Client: How does a binder grip a site that mixes leucines and a tryptophan with charged side chains, when burying the former risks stripping water from the latter? My target is a general stress protein from the Parcubacteria group, and my binder is a nanobody, numbered sequentially.

Target: MSLFKKTTHLSEILEKSENNTVTIFKYSDDCNTSSKLADDIENKIRERKINPVIYMVTVQTEPVLSKKIEEWFQIKHETPQIIQIQNGKVIYTAHHKEIYVEKFLI

Starting nanobody: QVQLQESGGGLVQPGGSLRLSCAASGFTSSIIAYRWYRQAPGEEREFVAFIFTSGGTTNYADSVKGRFTISRDNGKNTLYLQMNSLKPEDTAVYFCVALIKYDDDSWGQGTQVTVSS

Predicted starting complex, target first:
């Protein structure tokens, strides 16, 4: 099950964003809200029959990538957090209860 | 493996223009994007402008949009920042940054821009 992509490189995410809308999903293994959001995203993808590009960045296993994302985009780290990018530019960001799956999964 | 050298900074009056250059050398084929940052004394670095090397797509901070233009020469080893309608709040050290494939960033030394009457 690979609904979410994984990488260790911000450069991969940025390159992908040149021709795609790319979603960064910052996730914490210790966070029930992160787990619930992951389920909501999966359910919406199946409902809408879409194939979004989503990179899951788990703060426990990819701490270096998580830090690079914070520094590059200058968006304070949170979990759960959504950062959506087109052409290297952030077009949507939200964290915690501000996240509405309908707003970024179009 | 990639070296960046900035130039073109200086003192200019409000409303004036400057053109910053950033010359890239070394293994430049590995560069996927360039960024300009700026930093005033006692402040955090601020994003200014970005350009992809492949498609040439650009984006800008709102504070500089319409006044600054990022571009590359035909050889694609020199990055430019054309700065028009300069304001005192544009005073900062400007840094060129290359994002290298697999997240190996390269930074220039910085060039000072001072906008003052």
């Amino acid at each position: 099950m690979s609904l979410f992509k994984k990488t260790t490189h911000l450069s991969e995410i940025l390159e992908k964003s040149e021709n795609n809308t790319v979603t960064i999903f910052k996730y914490s293994d210790d966070c029930n809200t992160s787990s619930k959001l992951a389920d909501d995203i999966e359910n919406k993808i199946r409902e809408r029959k879409i194939n979004p590009v989503i990179y899951m960045v788990t703060v426990q296993t990819e701490p270096v990538l998580s830090k690079k994302i914070e520094e590059w985009f200058q968006i304070k780290h949170e979990t759960p957090q959504i950062i959506q990018i087109q052409n290297g530019k952030v077009i949507y960001t939200a964290h915690h209860k501000e996240i509405y799956v309908e707003k970024f999964l179009i | 493996q990639v070296q960046l050298q900035e130039s073109g900074g200086g003192l200019v009056q409000p409303g004036g223009s400057l053109r910053l250059s950033c010359a890239a050398s070394g293994f430049t084929s590995s560069i996927i994007a360039y960024r300009w940052y700026r930093q005033a004394p006692g402040e955090e670095r601020e994003f200014v402008a970005f350009i992809f090397t492949s498609g040439g797509t650009t984006n800008y901070a709102d504070s500089v949009k319409g006044r600054f233009t990022i571009s590359r020469d035909n050889g694609k080893n020199t990055l430019y920042l054309q700065m028009n309608s300069l304001k005192p709040e544009d005073t900062a050290v400007y840094f060129c940054v290359a994002l290298i494939k697999y997240d190996d960033d390269s930074w220039g030394q910085g060039t000072q821009v001072t906008v003052s009457s």

Consultant: The site spans helical residues, including L14, E15, E18 and W72, and a loop at N87 and G88. All structures and effects here are computed, not measured. Each mutant is compared with the template, the best design so far.

Client: Binder T57, in CDR2, rests against target N87. What happens with T57Q?

Consultant: Predicted binding is roughly unchanged, so the template stays. Glutamine keeps that contact, and its extra length apparently adds little. Elsewhere, binder K101 loses its salt bridge to target E15.

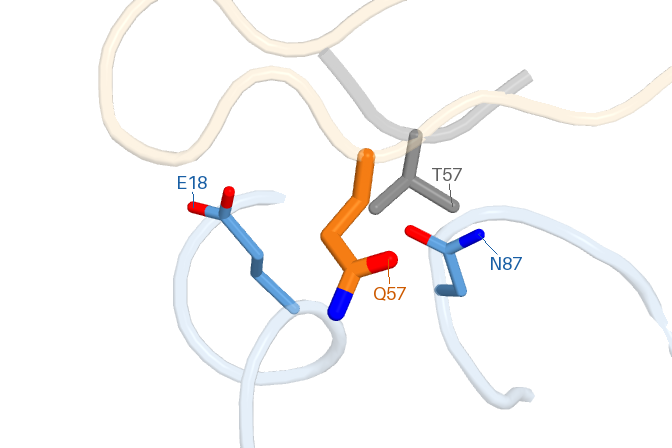
T57Q near target E18 and N87, with the old side chain gray, the new one orange and target residues blue. These views use one predicted model apiece and draw its polar contacts as dashes; a bond that most other predictions lack is treated as absent in the text.

Client: Binder F50 touches target W72, S54 and G55 hydrogen-bond to target E18, and L99 contacts target S11, L14 and W72. What consequence does F50Y+S54W+G55S+L99D have?

Consultant: Predicted binding becomes much weaker, with no reliable pose. Burying aspartate among hydrophobic residues is a plausible cause, but four substitutions share the blame.

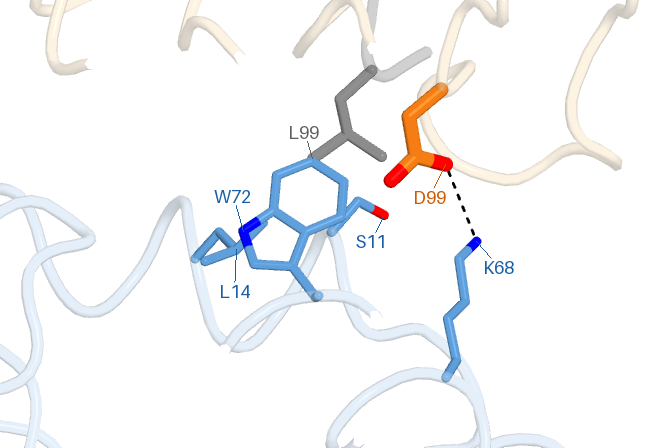
L99D with target S11, L14, K68 and W72.

Client: In CDR3, I100 grazes target S11, while Y102 touches target H9 and bonds to S11 through its backbone. Does G55S+T57Q+I100A+Y102G improve binding, or is it a liability?

Consultant: It improves predicted binding and becomes the template. S55 hydrogen-bonds to target E18, and Q57 to that residue's backbone. A100 still grazes S11, and G102 keeps the backbone bond. Binder D105 gains a salt bridge to target K68, while L99 leaves target L14. Better pairing around E18 may help, though no single substitution can be credited.

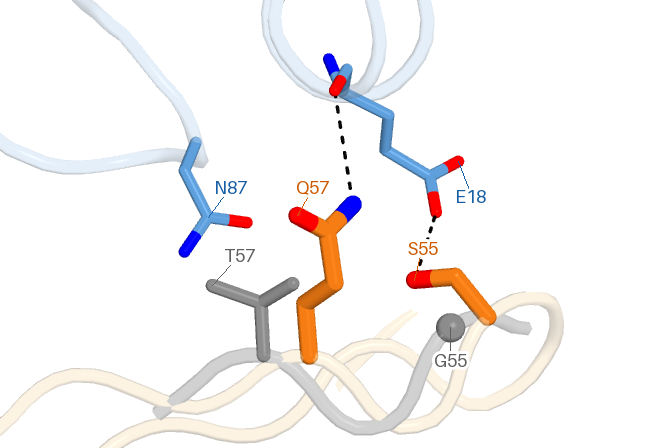
T57Q and G55S with target E18 and N87.

Client: In CDR2, F52 lies against target L14, E18, N87 and G88. F50 meets target W72, and K101 pairs with target E15. How would F50M+F52L+K101Y fare?

Consultant: Likely far worse than the template. M50 still reaches W72, but L52 loses L14 and G88, and Y101 touches E15 without a salt bridge. Both lost packing and lost charge pairing could matter.

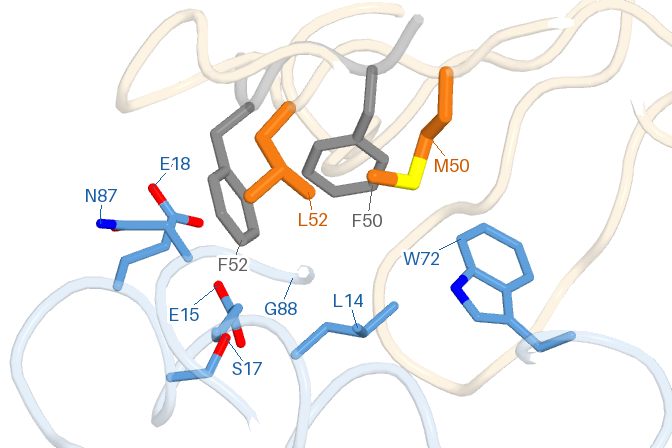
F52L and F50M with target L14, E15, S17, E18, W72, N87 and G88.

Client: Binder L99 now sits against target S11 and W72. Predict the outcome of L99R.

Consultant: Complex formation is predicted to be strongly disfavoured, and no convincing pose emerges. A long, charged side chain probably cannot be accommodated in this partly hydrophobic spot.

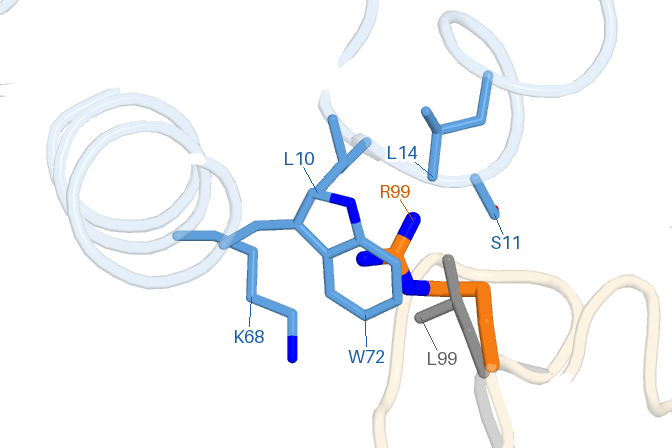
L99R laid onto the template's pose, with target L10, S11, L14, K68 and W72.

Client: Binder F52 spans target L14 and the N87 loop, while S54 and Q57 hydrogen-bond to target E18. What happens if we go with F52A+S54P+Q57M?

Consultant: Predicted binding gets much weaker, and the placement is uncertain. The ring and two hydrogen-bonding side chains vanish together, so their contributions cannot be separated.

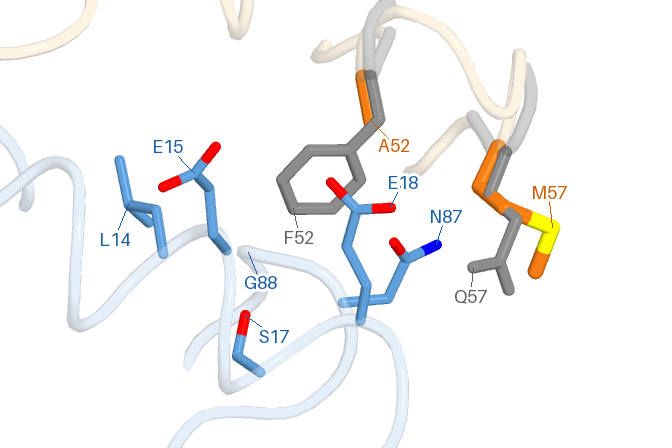
F52A and Q57M with target L14, E15, S17, E18, N87 and G88.

Client: What consequence does F52R have alone, given that ring's contacts with target L14 and E18?

Consultant: Binding is expected to become far weaker, without a dependable pose. Arginine could in principle pair with E18, but the position seems to need a broad, nonpolar face.

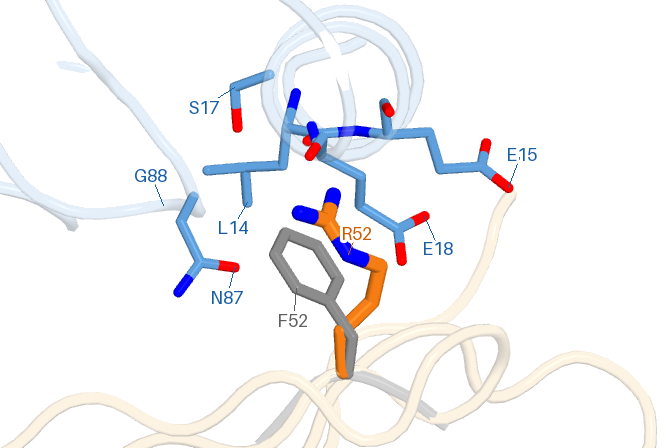
F52R laid onto the template's pose, with target L14, E15, S17, E18, N87 and G88.

Client: In CDR2, N59 hydrogen-bonds to the backbone of target N87 and leans on target K89. Is N59G an improvement or a liability?

Consultant: A predicted liability. Glycine loses the bond and hardly reaches K89. Binder F50 shifts from target W72 to G88, and S54 releases target E18, suggesting that asparagine helps position CDR2.

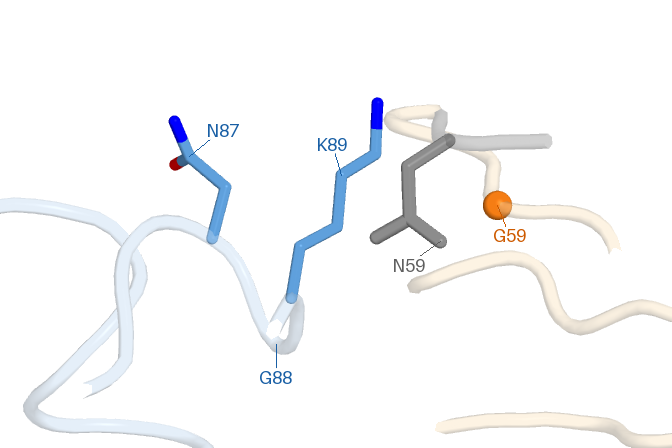
N59G with target N87, G88 and K89.

Client: In CDR1, I32 touches target S11 and E15. S54 and S55 bond to target E18, and L99 meets target S11 and W72. Were the binder to carry I32M+S54R+S55A+L99F, how would it fare?

Consultant: Likely far worse than the template. M32 adds target L14, F99 adds target L10, and R54 forms a salt bridge with E18. However, A55 loses its bond, binder R45 releases target Q74, and D103 replaces D105 as partner to target K68. These contacts don't readily explain so large a drop.

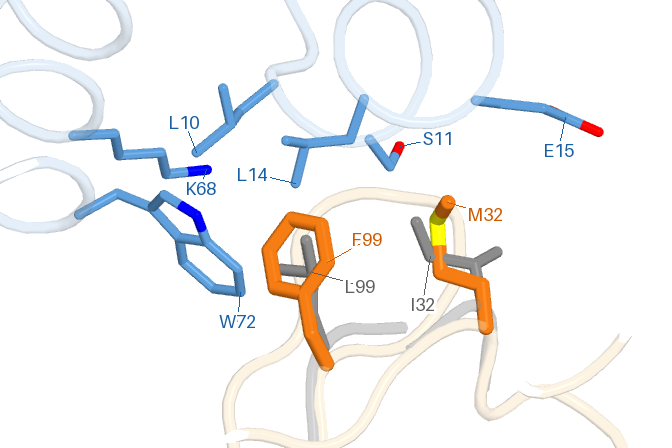
L99F and I32M with target L10, S11, L14, E15, K68 and W72.

Client: Take binder F50, F52 and K101 again, against target W72, L14 and E15 respectively. What is the forecast for F50I+F52L+K101Y?

Consultant: Complex formation is predicted to be strongly disfavoured, this time without a trustworthy pose. Both mutants sharing F52L+K101Y do badly, whether methionine or isoleucine occupies position 50.

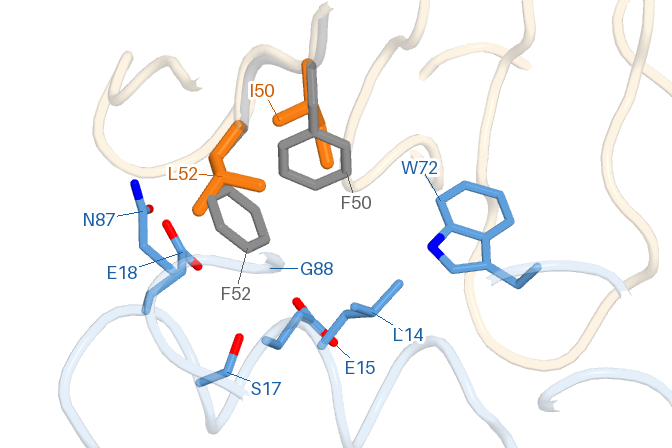
F52L and F50I laid onto the template's pose, with target L14, E15, S17, E18, W72, N87 and G88.

Client: What happens with L99E, where leucine contacts target S11 and W72?

Consultant: Modelled binding gets much weaker, and no clear pose forms. Since arginine also does badly here, burying either charge is probably costly.

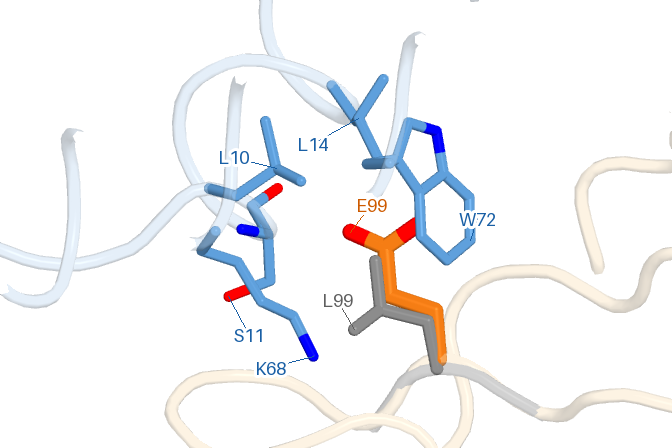
L99E laid onto the template's pose, with target L10, S11, L14, K68 and W72.

Client: And what consequence does L99P have at the same spot?

Consultant: Predicted binding becomes weaker, though less drastically. Proline retains target W72 but loses S11. It avoids a buried charge, yet presumably lacks leucine's reach and constrains the backbone.

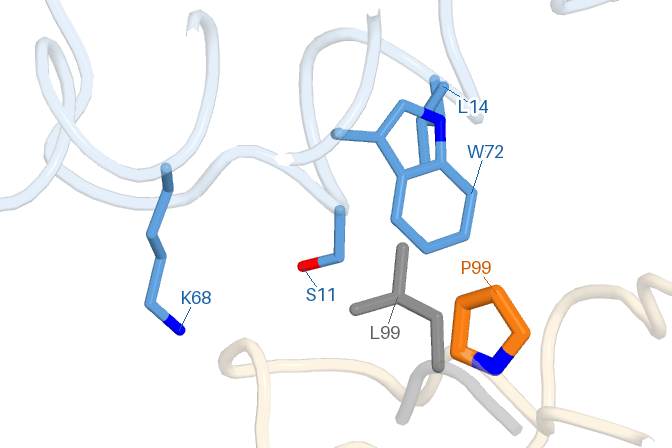
L99P with target S11, L14, K68 and W72.

Client: In CDR3, D103 touches target H9 and L10 and hydrogen-bonds to the backbone of L10 and S11, plus the S11 side chain. Does D103P help or hurt?

Consultant: It is predicted to hurt. Those contacts give way to a backbone bond with target K68, although binder L99 regains target L14. Aspartate probably caps the exposed amides where the target helix begins, which proline cannot do.

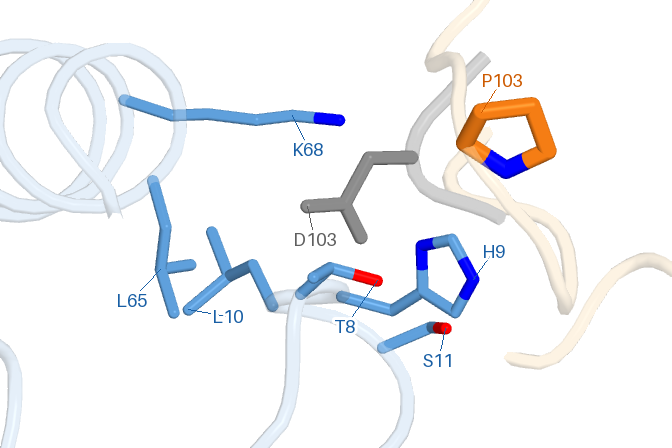
D103P with target T8, H9, L10, S11, L65 and K68.

Client: Binder F52 covers target L14, E18, N87 and G88. How would F52I compare?

Consultant: Likely far worse than the template. Isoleucine keeps only E18. Binder F50 slides from target W72 to G88 and K89, and S55 and R45 lose hydrogen bonds. Hydrophobicity alone seems insufficient without the ring's size and shape.

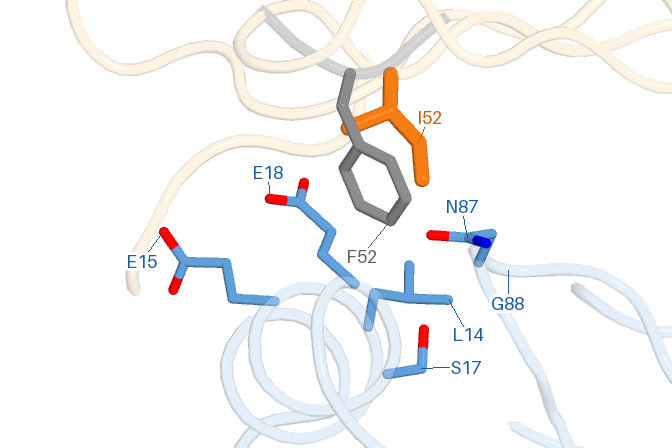
F52I with target L14, E15, S17, E18, N87 and G88.

Client: A33, in CDR1, makes no lasting target contact. Predict the outcome of A33L.

Consultant: Complex formation is predicted to be favoured, making this the template. Leucine reaches target W72, probably filling space that alanine leaves empty. Binder F50 gains target G88, and D103 pairs with target K68. The improvement comes despite binder R35, R45 and S54 losing hydrogen bonds.

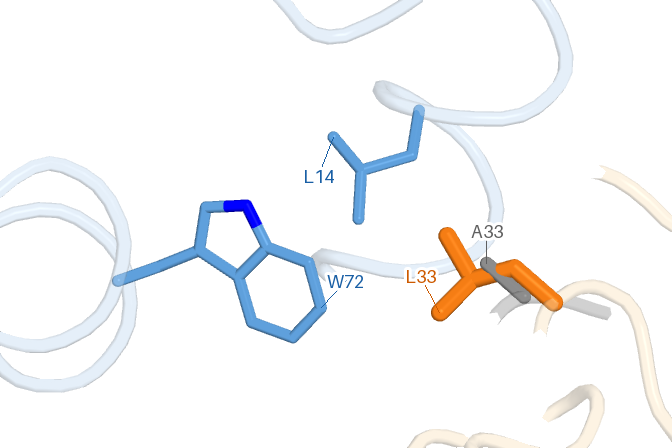
A33L with target L14 and W72.

Client: Binder F52 covers target L14, K101 pairs with target E15, and G102 and D103 bond to target S11. What happens with F52T+K101L+G102L+D103Q?

Consultant: Predicted binding gets much weaker, with no credible pose. Losing the ring and two charged groups at once fits the earlier results, but isolates no culprit.

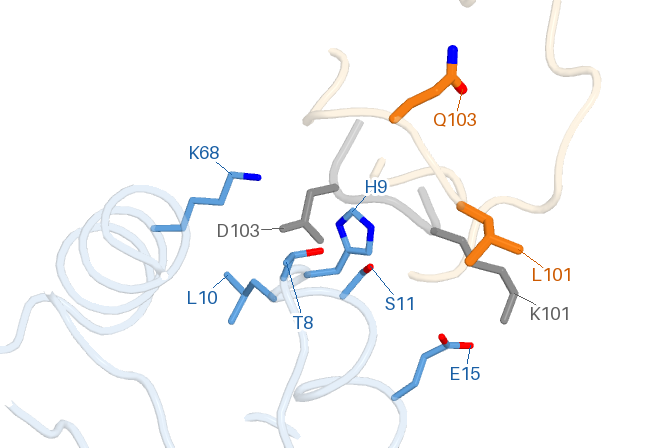
D103Q and K101L laid onto the template's pose, with target T8, H9, L10, S11, E15 and K68.

Client: Binder T53 and D105 currently lack steady target contacts, while K101 pairs with target E15. What consequence does T53R+K101R+D105E have?

Consultant: Predicted binding becomes stronger, and all three substitutions are kept. R101 preserves the salt bridge, while R53 and E105 make no persistent contact. Binder D103 adds a backbone bond to target S11, and binder K65 no longer sits near the like-charged target K89. Either might help, but which substitution is responsible remains unclear.

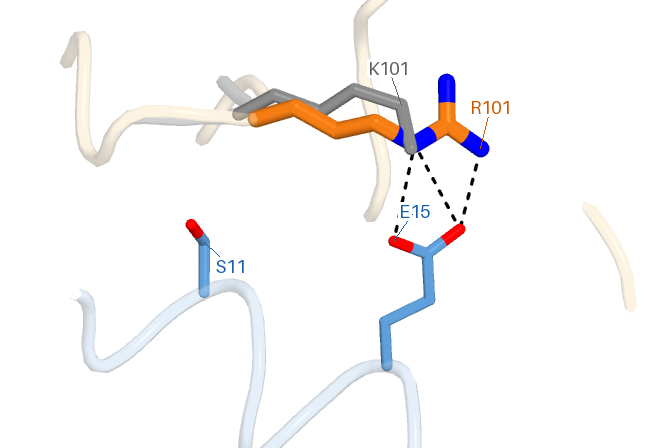
K101R with target S11 and E15.

Client: Which design is best overall?

Consultant: That one, carrying A33L+T53R+G55S+T57Q+I100A+K101R+Y102G+D105E. Its modelled interface is confident, and its predicted binding is far better than the starting nanobody's.

Final nanobody: QVQLQESGGGLVQPGGSLRLSCAASGFTSSIILYRWYRQAPGEEREFVAFIFRSSGQTNYADSVKGRFTISRDNGKNTLYLQMNSLKPEDTAVYFCVALARGDDESWGQGTQVTVSS

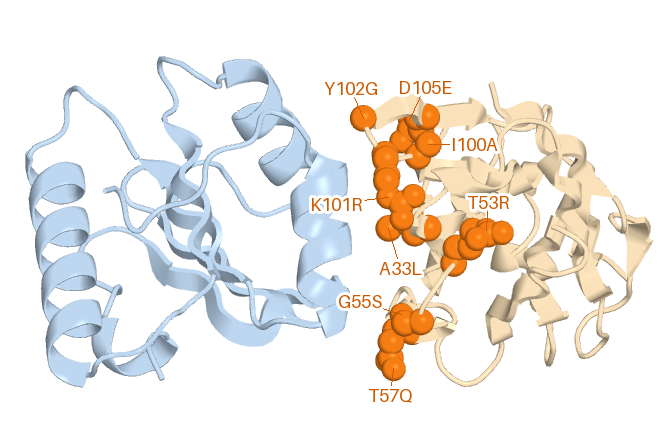
The final complex, with the target pale blue, the binder pale orange and side chains differing from the start as orange spheres.

Client: So what does this target want from a binder?

Consultant: The predictions favor phenylalanine at binder position 52, between target L14 and the N87 loop, and leucines at 33 and 99 against target W72. Around that core, they favor aspartate at 103 for the helix start and target K68, and asparagine at 59 beside target K89. Serine at 55 for target E18 and a positive charge at 101 for target E15 also fit, though neither is tested alone. They argue against isoleucine or arginine at 52, charge at 99, proline at 99 or 103, and glycine at 59.